Designing a minibinder for a Sphingobacterium PqqD family protein

This site on a PqqD family protein from Sphingobacterium mixes greasy side chains with charged ones and exposed backbone, spread over strands, loops and helices. A binder has to cover the nonpolar patches while finding partners for any polar groups it takes away from water.

The target sequence: MRTLRQDLVLRKVGDDYIMVDPGQGMVDLSKVHTLNETAAWLWENLTGKDVTVERVAGLLCERFEVTQERATSDALALIREFEVAGLFEA

The starting binder, 93 residues long: SKKVEEALKEFNKELTKILKKPIFKVLKELFKKFKGDPNKIANEVMKRARDKISKLSDKDKEKVLKLKVDFIKFARKELGIESALMKKYKKKQ

Here is the predicted structure of the unmutated complex.
Amino acid sequence: MRTLRQDLVLRKVGDDYIMVDPGQGMVDLSKVHTLNETAAWLWENLTGKDVTVERVAGLLCERFEVTQERATSDALALIREFEVAGLFEA
Amino acid sequence: SKKVEEALKEFNKELTKILKKPIFKVLKELFKKFKGDPNKIANEVMKRARDKISKLSDKDKEKVLKLKVDFIKFARKELGIESALMKKYKKKQ
């Protein structure tokens, strides 16, 4: 089971969003992660839920003009980037 | 890429204005060290300027963060390596 960190806060910067750790504040800007509007929307809709390729792809297909095949591939890539960035609960 | 190198120069110039001190004299070394990876380059700039950035107001820290975001976004688009976190989709009606 994989869940998103609930201690992080999204902040809008221009047309994009950043993920901020309130405990760190703005101390180390090299550790701040950037999301576009779609990724920020996914974050909000995945919070408190088990993050699976099926769930992420389902959200993409529900809201956007995207094929199931592309949504699955993009969901996998997105989950990998979340993992590398340390955005999942331990 | 020449456009990414020019963007890095502009990023450093704008950062210098906010910090009121030059941070880097030789950006080409940084570009070579990280093989042009915009995320790694920008993060190294943030790490080397961390002490000076930490002394800024929250408002100025946000300006620095916007410079970082804008540079990475521009550079990744120029290099054709947009992340999954930046993919765009057309909404359904």
């Amino acid at each position: 089971m994989r869940t998103l960190r609930q201690d992080l806060v999204l902040r809008k910067v221009g047309d994009d969003y950043i993920m901020v750790d309130p405990g760190q504040g703005m101390v180390d800007l090299s550790k701040v992660h950037t999301l576009n509007e779609t990724a920020a929307w996914l974050w909000e809709n995945l919070t408190g839920k088990d993050v699976t390729v099926e769930r992420v792809a389902g959200l993409l297909c529900e809201r956007f003009e995207v094929t199931q095949e592309r949504a699955t591939s993009d969901a996998l890539a997105l989950i990998r980037e979340f993992e590398v960035a340390g955005l999942f609960e331990a | 890429s020449k456009k990414v190198e020019e963007a890095l120069k502009e990023f450093n110039k704008e950062l210098t204005k906010i910090l009121k001190k030059p941070i880097f004299k030789v950006l080409k070394e940084l570009f070579k060290k990280f093989k042009g990876d915009p995320n790694k380059i920008a993060n190294e700039v943030m790490k080397r300027a961390r002490d000076k950035i930490s002394k800024l107001s929250d408002k100025d820290k946000e300006k620095v963060l916007k410079l970082k975001v804008d540079f990475i976004k521009f550079a990744r688009k120029e290099l054709g390596i947009e992340s999954a976190l930046m993919k765009k989709y057309k909404k359904k009606q």

The binder's third and fourth helices lie against the target's strands and its loop around L29. The binder's tail, a loop, runs past target N36 to target F64 and E65. Every structure and outcome here is computed rather than measured. Each round mutates the best design so far, and mutated positions always belong to the binder.

Q: What do L to V at position 65 and K to L at position 73, both in helix 4, do in round 1?

A: They are predicted to be harmful. Binder L65 normally rests against target I18, M26 and V32, while K73 forms a salt bridge with target D16. The mutant cannot be placed reliably, so lost packing and lost charge pairing are only plausible causes.

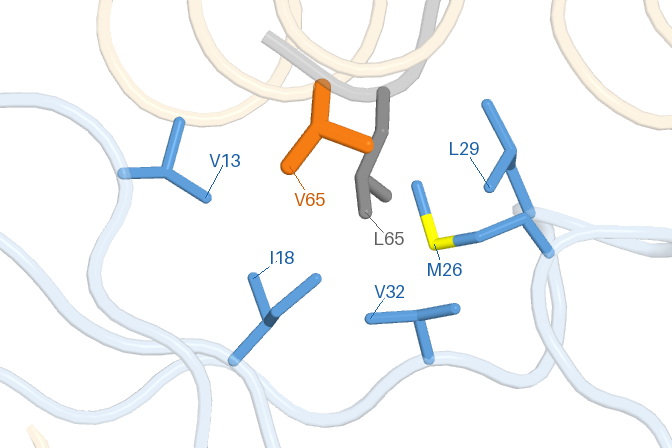
L to V at position 65, with the old side chain gray, the new one orange, and target V13, I18, M26, L29 and V32 blue. Only one of the repeated predictions is pictured each time, with dashes for its possible hydrogen bonds; a bond that most other predictions lack is treated as absent in the text.

Q: How does round 2 fare, with E to V at position 62 in helix 4 and Y to F at position 89 in the tail?

A: The pair is predicted to be neutral. Position 62 trades a salt bridge with target R11 for nonpolar contact with target V13 and M26. Binder F89 stays against target T38, L60 and F64 but has no hydroxyl to hydrogen bond with target D74. Gains and losses may cancel.

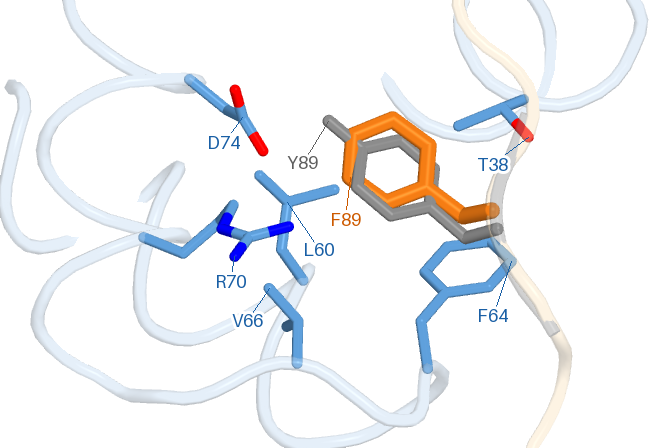
Y to F at position 89, with target T38, L60, F64 and D74.

Q: Does L to V at position 8, in helix 1, matter in round 3?

A: It is predicted to be harmless. Neither side chain makes lasting contact with the target.

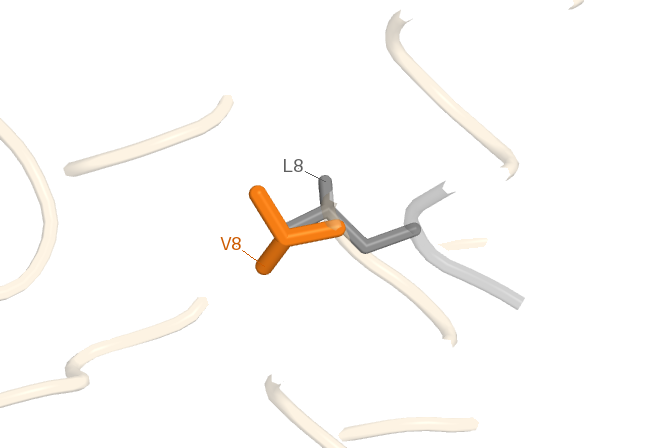
L to V at position 8, with no target residue near enough to draw.

Q: Round 4 tries K to F at position 68, in helix 4. What happens?

A: It comes out level in the prediction. The lysine hydrogen bonds to the backbone of target L29 and V32, whereas the ring leans on L29. Binder L65 and V69 gain contact with target V13, but binder I53 and V64 leave target L29, suggesting an even exchange.

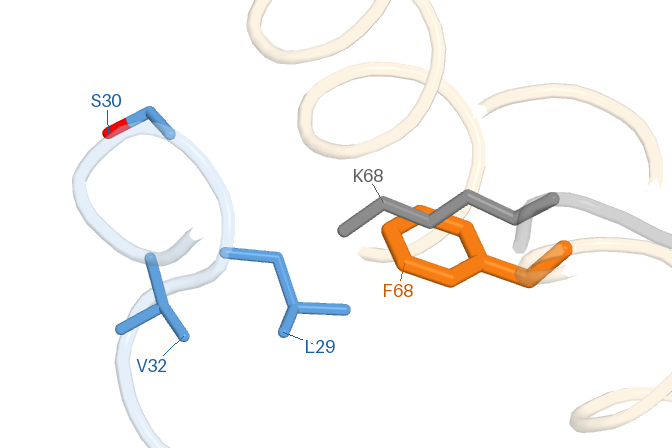
K to F at position 68, with target L29, S30 and V32.

Q: What about round 5, with K to L at both position 47 in helix 3 and position 92 in the tail?

A: Predicted binding is about the same. Position 47 still touches target S30. Position 92 lets go of target C61 and E62 but keeps its backbone hydrogen bond with target R63, which needs no particular side chain.

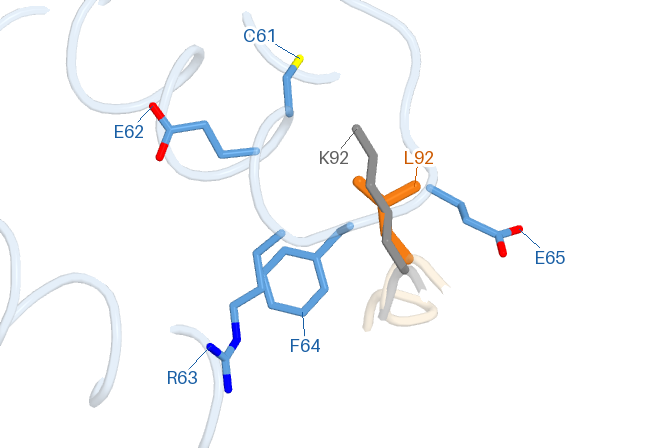
K to L at position 92, with target C61 through E65.

Q: Round 6 pairs F to V at position 34, in helix 2, with M to Q at position 86, in the tail. What follows?

A: The combination is expected neither to help nor to hurt. Position 34 has no stable target contact either way. The more polar glutamine gives up methionine's packing along target T34, L35 and N36, yet its backbone still bonds to N36.

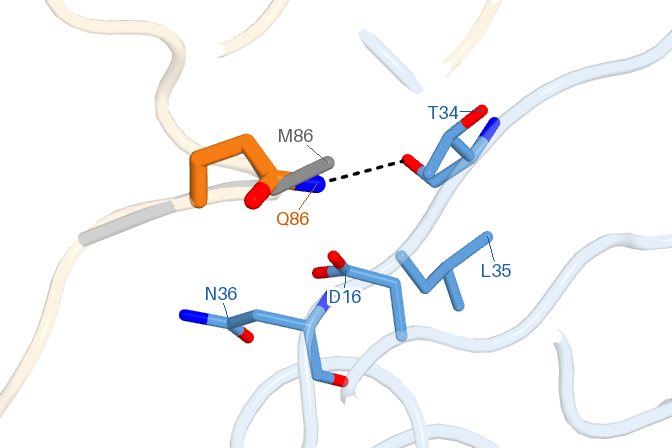
M to Q at position 86, with target D16, T34, L35 and N36.

Q: What does N to D at position 43, in helix 3, do in round 7?

A: It is predicted to be neutral. The two side chains are similar in shape and both touch target S30, so the added charge seems tolerated.

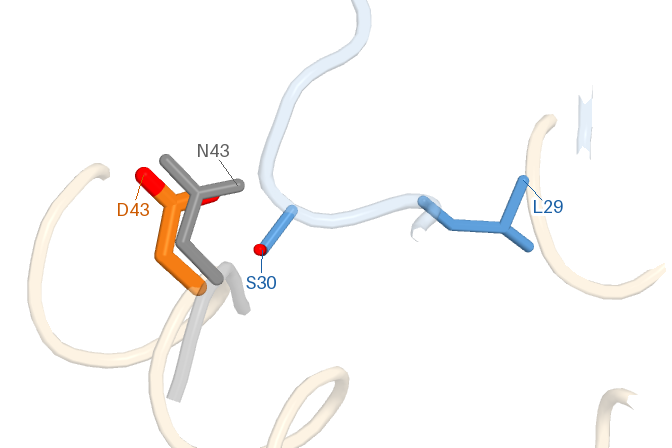
N to D at position 43, with target L29 and S30.

Q: How does the tail take S to L at position 83 and K to M at position 91 in round 8?

A: The prediction is essentially unchanged. Binder L83 settles against target E81, and M91 removes a positive charge beside target R63. However, binder L85 loses its backbone hydrogen bond with target N36, which may offset those gains.

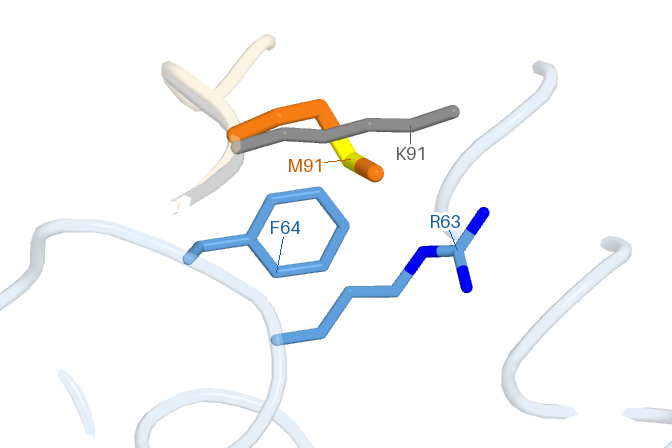
K to M at position 91, with target R63 and F64.

Q: Round 9 makes K to L at position 87 and K to R at position 92, again in the tail. What results?

A: These are predicted to be harmless. Position 87 loses its salt bridge with target D74 but retains its backbone bond to target N36, while binder R92 adds a hydrogen bond to the backbone of target F64. The starting binder remains the best design so far.

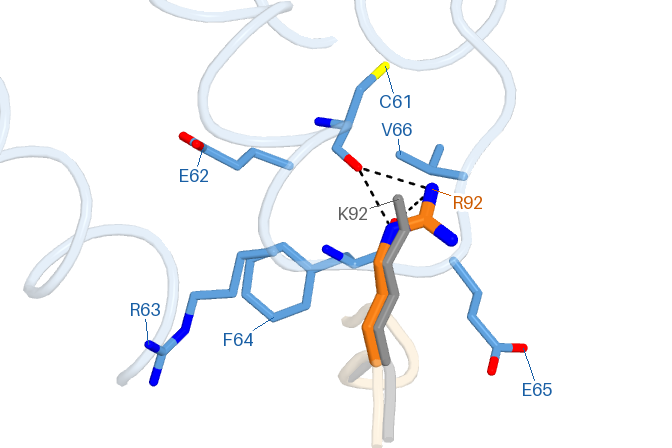
K to R at position 92, with target C61 through V66.

Q: What does V to I at position 69, in helix 4, do in round 10?

A: It is predicted to be beneficial, and it is carried forward. Valine touches target T34, while isoleucine, one carbon larger, also reaches target V13 and D16. Binder K66 now meets target G14 too. The extra bulk probably fills space over the target's strands.

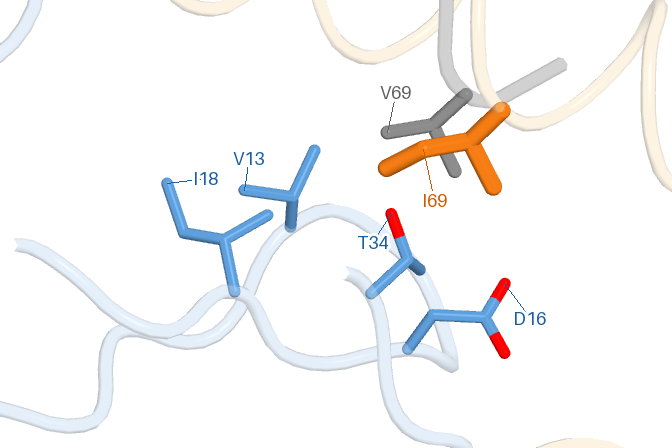
V to I at position 69, with target V13, D16, I18 and T34.

Q: How do M to L at position 86 and Y to F at position 89 fare in round 11?

A: This design comes out behind in the prediction and is dropped. Binder L86 no longer nestles against target N36, and F89 lacks the hydrogen bond to target D74. Binder K66 and L85 also lose touch with target G14 and L78, respectively. Neither mutation can be blamed alone.

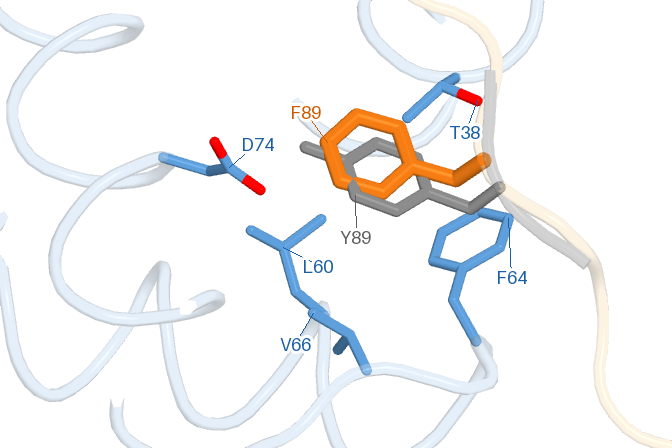
Y to F at position 89, with target T38, L60, F64, V66 and D74.

Q: Round 12 combines F to V at position 34 with K to A at position 68. What happens?

A: The design is predicted to bind better, and both mutations are kept. Alanine loses the lysine's hydrogen bond to target L29 and only grazes that residue. Binder N39 and N43 now bond to the L29 backbone instead, though some other helix 3 contacts fade. A small residue may let that helix resettle, but V34, despite lying off the interface, could also contribute.

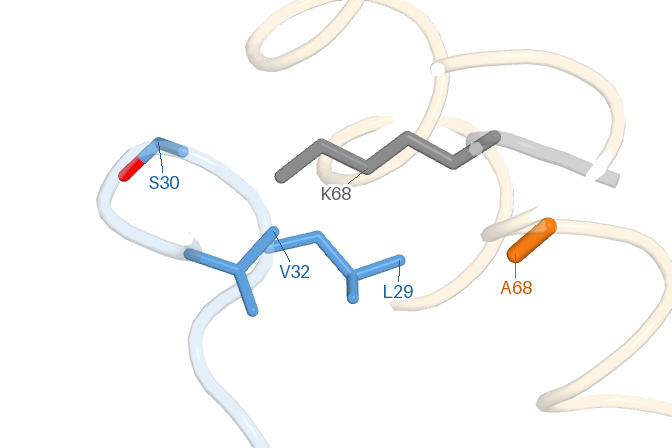
K to A at position 68, with target L29, S30 and V32.

Q: What do the tail mutations K to N at position 87 and K to M at position 90 do in round 13?

A: They are predicted to be neutral and are not kept. The salt bridge to target D74 and packing against target E65 disappear, while backbone bonds to target N36 and E65 persist. The backbone may matter more here than either lysine.

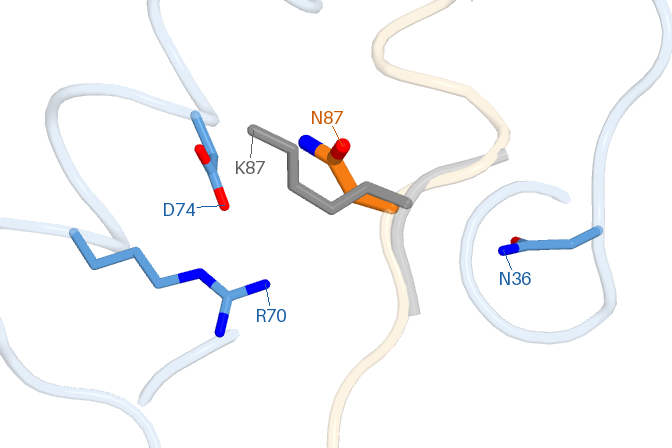
K to N at position 87, with target N36, R70 and D74.

Q: Round 14 tries A to D at position 68 and, in the tail, K to V at position 88. What follows?

A: The pair is expected to hurt badly and is discarded. Beforehand, binder A68 and K88 only brush target L29 and N36, respectively. Afterward there is no dependable model of the complex. An acid beside the target's leucine and backbone carbonyls could be costly, but the valine's role cannot be separated.

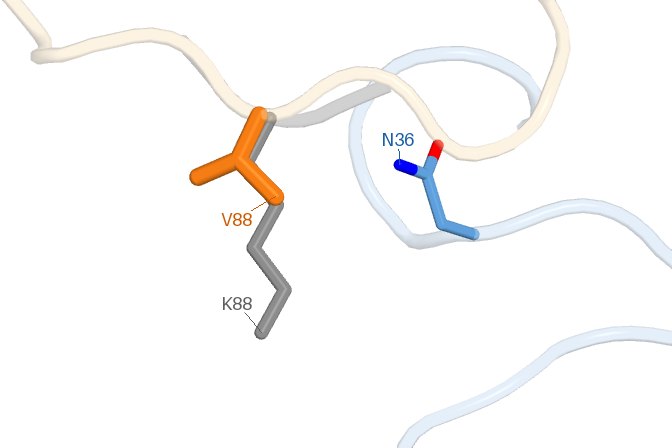
K to V at position 88, with target N36.

Q: Round 15 repeats M to L at position 86 and Y to F at position 89, now alongside binder V34 and A68. How does it fare?

A: This time it comes out level in the prediction, so the best design so far stands. Binder L86 keeps its contacts with target T34 and N36, and F89 again loses the hydrogen bond to target D74. The pair's effect apparently depends on the surrounding sequence.

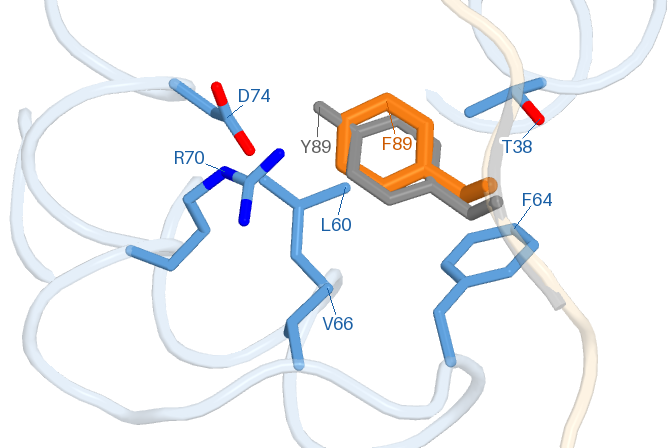
Y to F at position 89, with target T38, L60, F64, R70 and D74.

Q: What do L to E at position 30, in helix 2, and Y to F at position 89 do in round 16?

A: Together they are predicted to be helpful, and both are kept. Position 30 has no lasting target contact, and binder F89 holds its place without the hydrogen bond. Binder S83 gains contact with target E81, while binder L65 leaves target I18. These contacts do not clearly explain the gain.

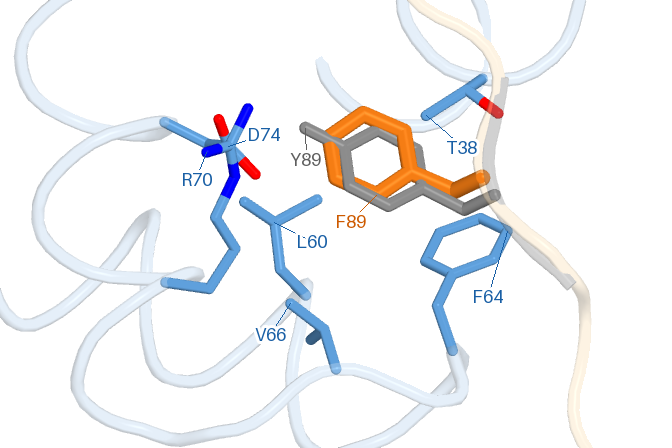
Y to F at position 89, among target T38, L60, F64, V66, R70 and D74.

The round 16 design is the best overall and is predicted to bind far better than the start, with a confidently modelled interface. It carries L to E at position 30, F to V at position 34, K to A at position 68, V to I at position 69 and Y to F at position 89.

Its sequence: SKKVEEALKEFNKELTKILKKPIFKVLKEEFKKVKGDPNKIANEVMKRARDKISKLSDKDKEKVLKLAIDFIKFARKELGIESALMKKFKKKQ

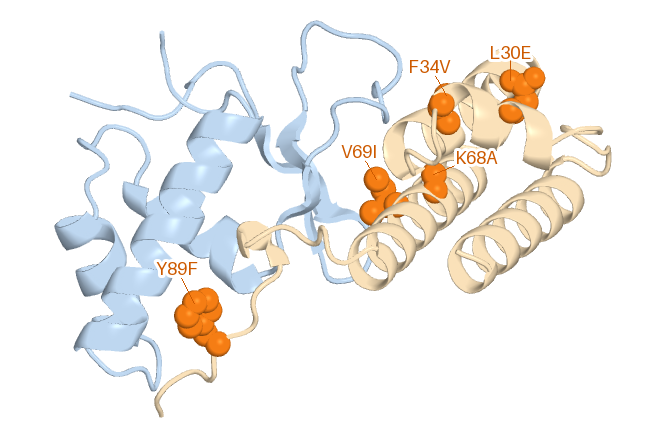
The final complex, with the target pale blue, the binder pale orange and side chains that differ from the start as orange spheres.

On the binder's helices, the predictions favor isoleucine at position 69 against target V13, I18 and V32, the only gain traced to a single mutation. The favored design also has a small residue at 68, with asparagines at 39 and 43 bonding to the target's loop backbone. It retains leucine at 65 and a lysine at 73 paired with target D16.

In the tail, the predictions favor backbone hydrogen bonds to target N36, R63 and E65, a nonpolar residue at 85 against target F82, and an aromatic ring at 89 against target L60 and F64. The ring's hydroxyl is dispensable in some settings, and several tail lysines tolerate replacement. The things to avoid, each tested only as a pair, are aspartate at 68 with valine at 88, and shrinking position 65 while removing the charge at 73.